Designing a minibinder against a DjlA N-terminal domain-containing protein

The target is a co-chaperone DjlA N-terminal domain-containing protein from Bacteroidota.

Target sequence: MTSEEKKAYLLIKSVIFHYHGLDEDEQAILDETATNIDGHSELEWATQFIAEDYVNAFDNAKKYLSEVMLEFPAETRLKYITLAWDANNRKGYISEMEATAMLKLASTLGIQGDFLSYIKSTN

Starting binder sequence: SPDVAAFLAAIPDAPSTPEEIRQFRREMEEEADDVREAIGEEDSEEDRNYLRFLERVIAALDERLQ

All structures and binding effects below are model predictions, and experiments could show otherwise.

The first variant, F53I, is predicted to bind more weakly than the starting binder. In the parent sequence, Phe53 on the binder's fourth helix rests against target Leu103 and Leu116. With isoleucine, the binder cannot be placed reliably. Both side chains are hydrophobic, so the smaller, branched one probably fails to cover the two leucines as the ring does.

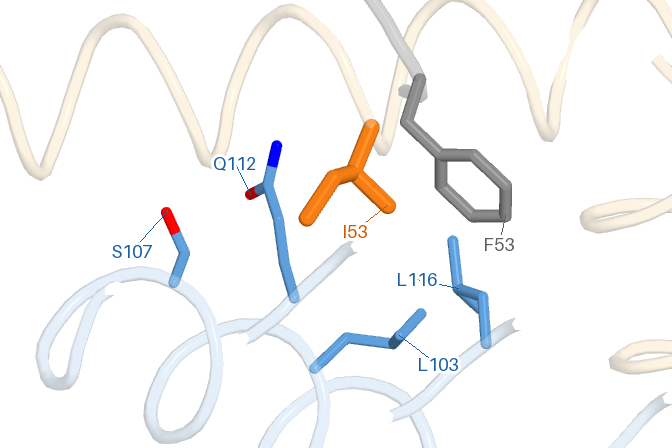
F53I near target Leu103 and Leu116, with the old side chain in gray, the new one in orange and target residues in blue. The close-ups each come from a single predicted structure, whose polar contacts are dashed; the text counts only contacts that most of the models share.

P12V/D47N is far inferior by the score. Binder Pro12, in the second helix, lies against target Tyr93, while Asp47 in the fourth only grazes target Ser107. The variant has no dependable binding mode. Losing proline's ring and backbone rigidity may matter, but the two substitutions are not separated here.

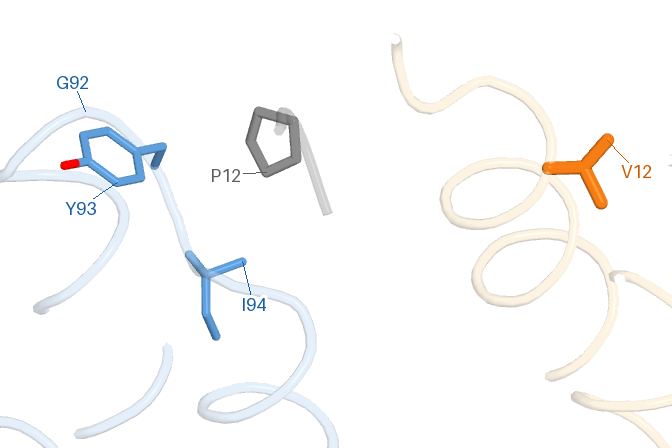
P12V near target Gly92, Tyr93 and Ile94, with the variant overlaid on the parent's pose.

With E46H/N49H, predicted binding is weaker. These fourth-helix residues originally make hydrogen bonds involving backbone atoms, Glu46 with target Ser107 and Asn49 with target Gln112. His46 only brushes Gln112, and His49 has no lasting partner. Binder Tyr50 trades contact with target Lys104 for Gln112, the salt bridge to Lys104 passes from binder Glu31 to Glu27, and binder Asp3 leaves target Leu116. The gains apparently do not repay the losses.

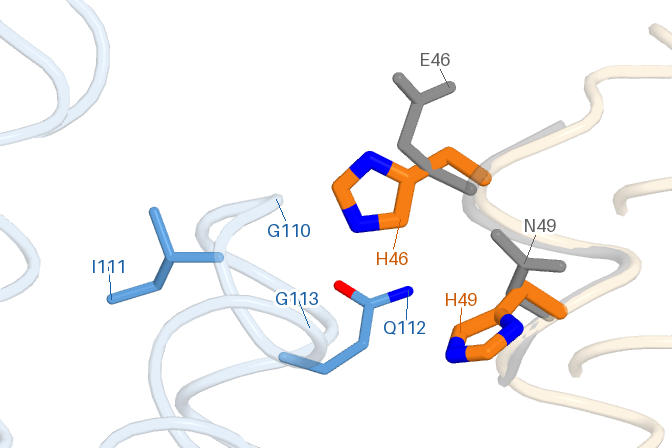
E46H/N49H near target Gly110 and Gln112, with the old binder overlaid on the new pose.

The score rates P15G/Y50F as inferior to the parent sequence. Binder Pro15, in the second helix, hardly reaches target Glu96, whereas Tyr50 sits against target Leu103, Lys104 and Ser107. The variant's position on the target is uncertain. Glycine loosens the backbone and phenylalanine lacks the hydroxyl that could engage polar neighbors, so either might be responsible.

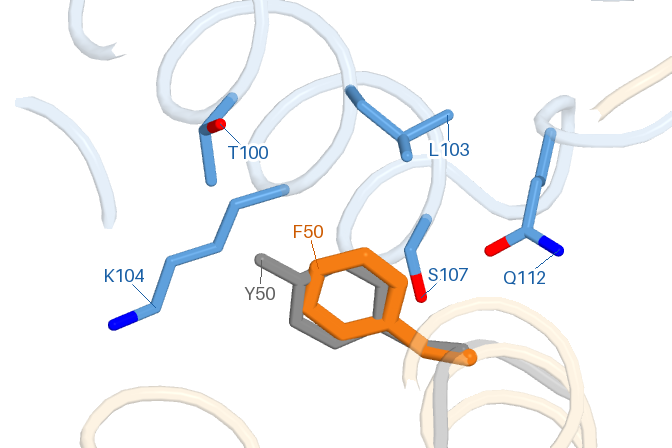
Y50F near target Leu103, Lys104 and Ser107, with the variant overlaid on the parent's pose.

M28L is predicted to bind more tightly. Met28, in the binder's third helix, leans on target Thr100, which Leu28 scarcely meets. The gains appear elsewhere: binder Glu46 settles against target Ser107, and binder Tyr50 adds a backbone hydrogen bond with target Gln112. The shorter leucine may let the fourth helix seat better. This variant becomes the parent sequence.

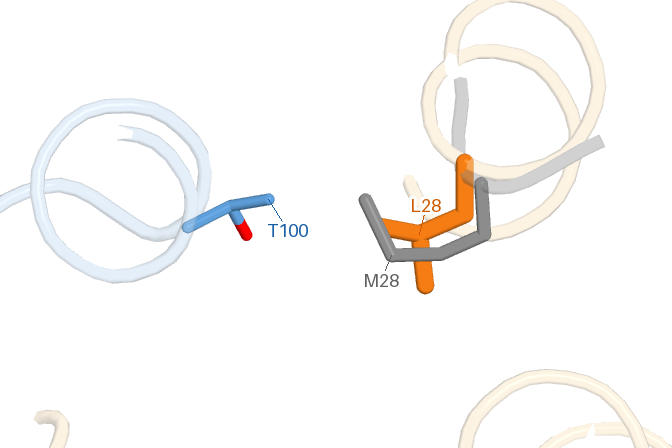
M28L beside target Thr100.

For E31Y/E46R/F53Y, the prediction is much weaker binding, with no reliable placement. Tyrosine at binder position 31, in the third helix, cannot keep glutamate's salt bridge to target Lys104. Arginine reverses the charge at position 46, beside target Ser107, and Tyr53 brings a hydroxyl toward target Leu103 and Leu116. The cost cannot be divided among the three.

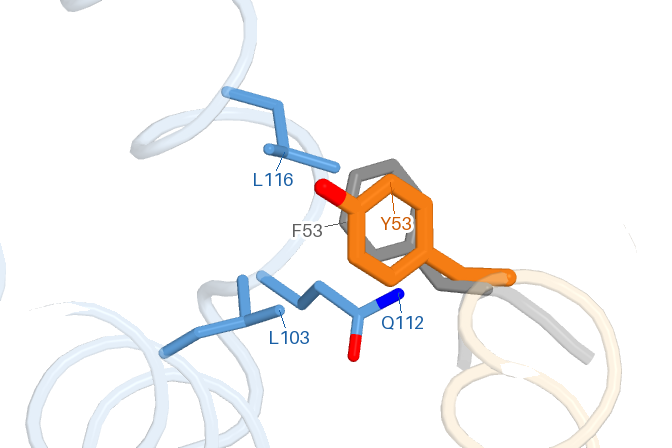
F53Y near target Leu103 and Leu116, with the variant overlaid on the parent's pose.

A10F/P12T comes out far inferior by the score. Ala10, in the binder's first helix, fits against target Trp85, and Pro12 in this parent lies along target loop residues Gly92 and Ile94. No trustworthy complex emerges. Phenylalanine may be too large for the space beside the tryptophan, and threonine may be a poor replacement for proline's nonpolar ring.

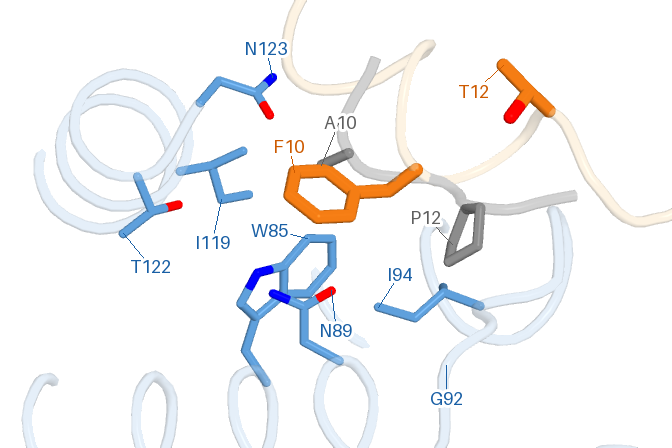
A10F/P12T near target Trp85, Gly92 and Ile94.

The single substitution F7H is predicted to bind much more weakly. Phe7 projects from the binder's first helix onto target Ala99, Leu103 and Leu116, and with histidine the binder finds no convincing fit. Histidine is aromatic but smaller and polar, and this hydrophobic patch probably offers its nitrogens no hydrogen-bond partners.

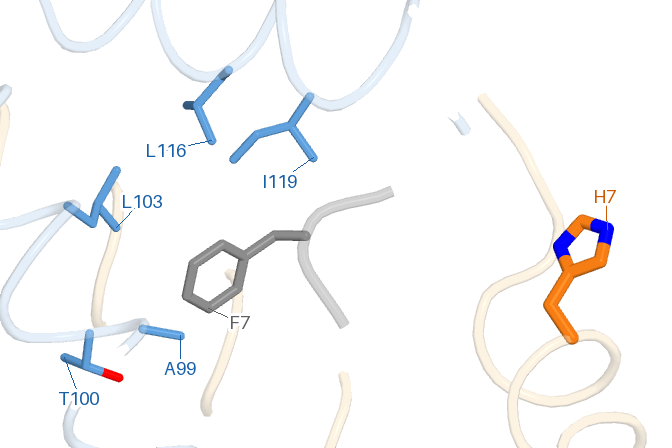
F7H near target Ala99, Leu103 and Leu116, with the variant overlaid on the parent's pose.

By the score, D3W/F24H/E27H is far inferior. In the parent, Asp3 on the first helix contacts target Leu116 and forms a salt bridge with target Lys120. On the third helix, Phe24 covers target Glu96 and Met97, and Glu27 also meets Met97. The variant cannot be positioned with confidence. It removes two negative charges, adds bulk at position 3 and makes a contacting ring polar, any of which could contribute.

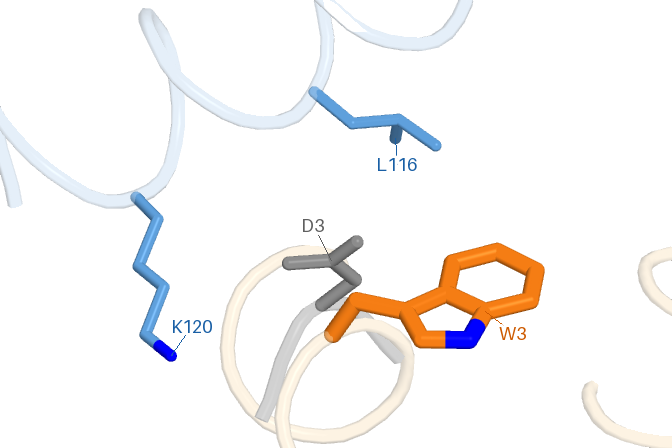
D3W near target Leu116 and Lys120.

Predicted binding is also much weaker for D3N/E27D/Y50F, whose binding mode is unresolved. Binder Asn3 lacks the charge that paired with target Lys120, Asp27 has less reach toward target Met97, and Phe50 removes the hydroxyl from a ring lying among target Leu103, Lys104 and Ser107. Y50F has now appeared in two inferior variants, which makes it suspect, although neither isolates it.

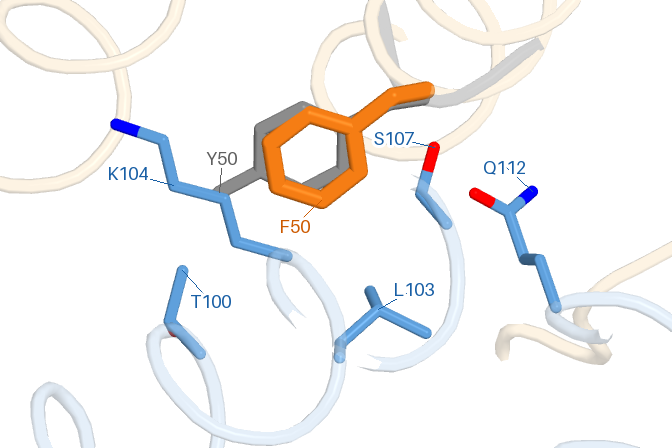
Y50F near target Leu103, Lys104 and Ser107, with the variant overlaid on the parent's pose.

I11A is far inferior to the parent sequence by the score. Ile11 sits in the loop after the binder's first helix and contacts target Glu96 and Ala99. With alanine, no credible arrangement of the complex is found. A lone methyl group probably leaves unfilled the space that isoleucine occupied.

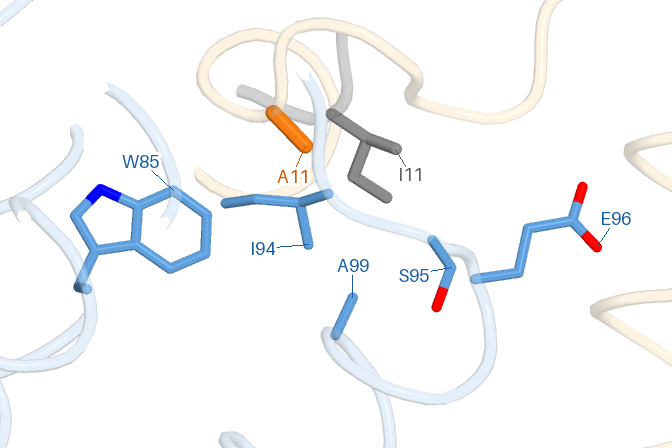
I11A near target Glu96 and Ala99.

D3H/E31D/Y50G is predicted to bind far more weakly and cannot be placed dependably. Binder His3 gives up the negative charge facing target Lys120, and Asp31 shortens the side chain that paired with target Lys104. Gly50 removes the whole ring from beside target Leu103 and Ser107 and could destabilize the fourth helix. That looks the most drastic change, though its share is unknown.

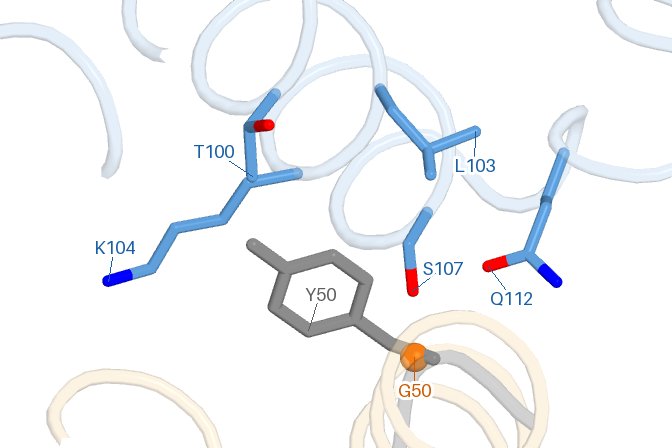
Y50G near target Leu103, Lys104 and Ser107, with the variant overlaid on the parent's pose.

I11L is about equal to the parent sequence by the score and is not carried forward. Binder Leu11 keeps the contact with target Glu96 but loses that with Ala99. Taken with I11A, this suggests that hydrophobic volume matters more here than the exact branching.

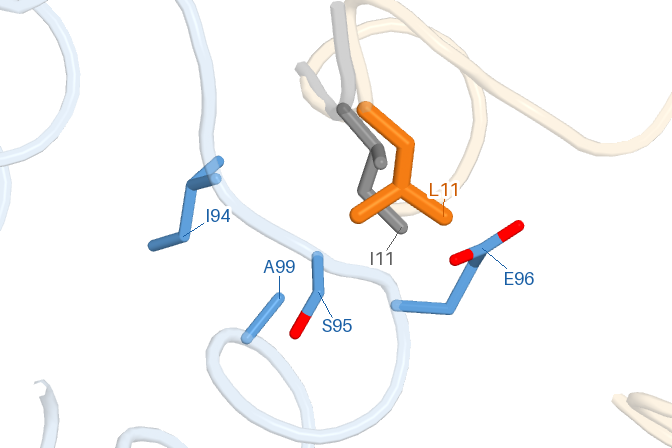
I11L near target Glu96 and Ala99.

With E20R/Q23F, the binder is predicted to bind more tightly. Neither original residue, both in the third helix, holds a persistent contact with the target. Arg20 now forms a salt bridge with target Glu96, replacing a like charge with an opposite one, and Phe23 lays its ring against the nonpolar side chain of target Met97. Either or both could account for the gain. Binder Glu27 and Glu30 also take over the salt bridge to target Lys104 from Glu31, which hydrogen-bonds to target Ser107, while binder Phe7 loses target Leu116 and Pro12 loses target Ile94. Both substitutions enter the parent sequence.

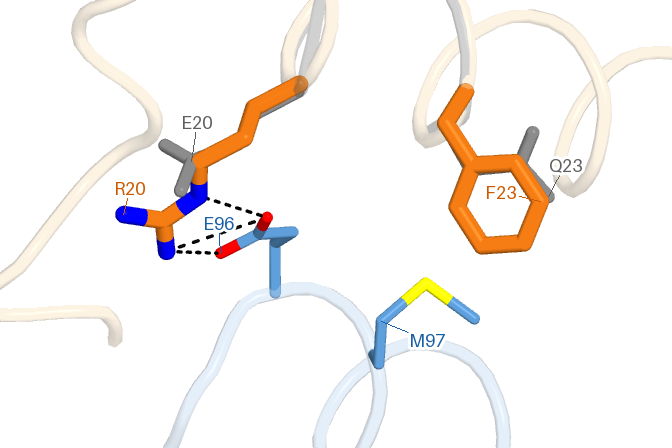
E20R/Q23F near target Glu96 and Met97, with the old binder overlaid on the new pose.

The score ranks A10F/R20Y/E31D as far inferior, and the binder's placement is unreliable. Phe10 again puts bulk next to target Trp85, Tyr20 cannot form the salt bridge with target Glu96, and Asp31 may fall short of target Lys104 and Ser107. A10F and E31D have each appeared in another poor variant, but never alone.

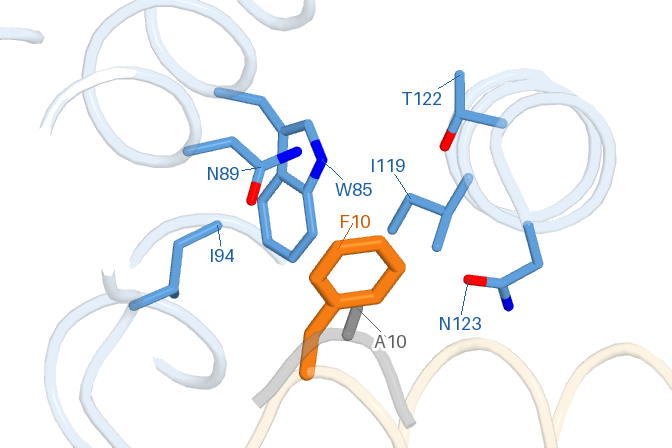
A10F near target Trp85, Asn89 and Ile94.

E46R/D47N leaves predicted binding essentially unchanged, so the parent sequence stays. Binder Glu46 by now only skims target Gly110 and Gln112, and the longer Arg46 makes fuller contact with Gln112. Position 47 remains marginal, and binder Glu30 loses its salt bridge to target Lys104. This pair is tolerated here, hinting that the earlier variants containing E46R or D47N suffered from their other substitutions.

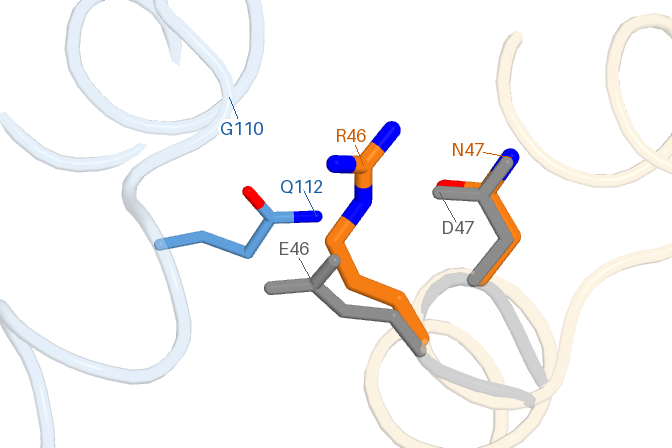
E46R/D47N near target Gly110 and Gln112.

D3L/P15L/E46R is superior by the score and becomes the parent sequence. Binder Leu3 exchanges aspartate's salt bridge with target Lys120 for nonpolar contact with both Leu116 and Lys120, whose long side chain offers a hydrocarbon surface. The charge at position 3 is thus dispensable in this setting. Leu15 gives up proline's contact with target Glu96, and Arg46 lies against target Gly110 and Gln112.

Nearby contacts shift too. Binder Ile11 moves from target Glu96 to Ile94, Asp13 meets target Tyr93 and Ala14 meets Glu96, while Phe7 leaves target Ala99 and Ala10 leaves target Trp85. Since E46R brought no gain alongside D47N, the benefit may come from Leu3 or from a backbone adjustment around Leu15, but no variant separates them.

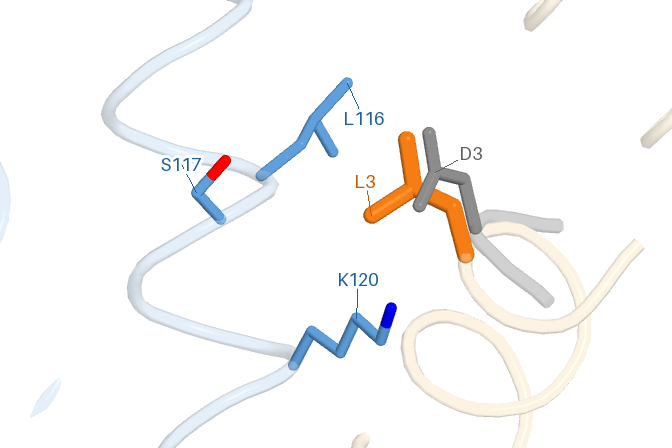
D3L near target Leu116, Ser117 and Lys120.

The best design overall carries D3L/P15L/E20R/Q23F/M28L/E46R. It is far superior to the starting binder by the score, and its interface is predicted with confidence.

Final binder sequence: SPLVAAFLAAIPDALSTPERIRFFRRELEEEADDVREAIGEEDSERDRNYLRFLERVIAALDERLQ

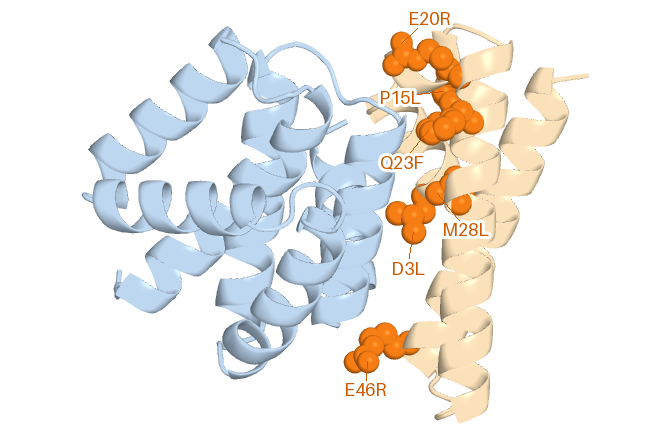
The final complex, with the target in pale blue, the binder in pale orange and side chains that differ from the start as orange spheres.

The predictions favor a binder that covers the target's hydrophobic surface with large nonpolar side chains. Single substitutions give the firmest evidence: phenylalanine at binder position 7, ending against target Leu103 and Ile119; phenylalanine at 53, against Leu103 and Leu116; and isoleucine or leucine at 11, near Ile94 and Ala99. Leucine is preferred to methionine at 28, apparently through an indirect effect.

Combined substitutions suggest the rest. The favored design has leucine at 3 beside target Leu116 and Lys120, arginine at 20 paired with target Glu96, and phenylalanines at 23 and 24 over the region of Glu96, Met97 and Ala99. It keeps glutamate at 31 beside target Lys104, and tyrosine at 50, whose hydroxyl can hydrogen-bond to the backbone of target Leu103. Arginine at 46 fits the edge near target Gln112.

The predictions argue most clearly against making position 7 polar or shrinking positions 11 and 53. Less certainly, they discourage bulk at 10, replacing Pro12, shortening Glu31, histidines at 46 and 49 together, and removing the hydroxyl or ring of Tyr50.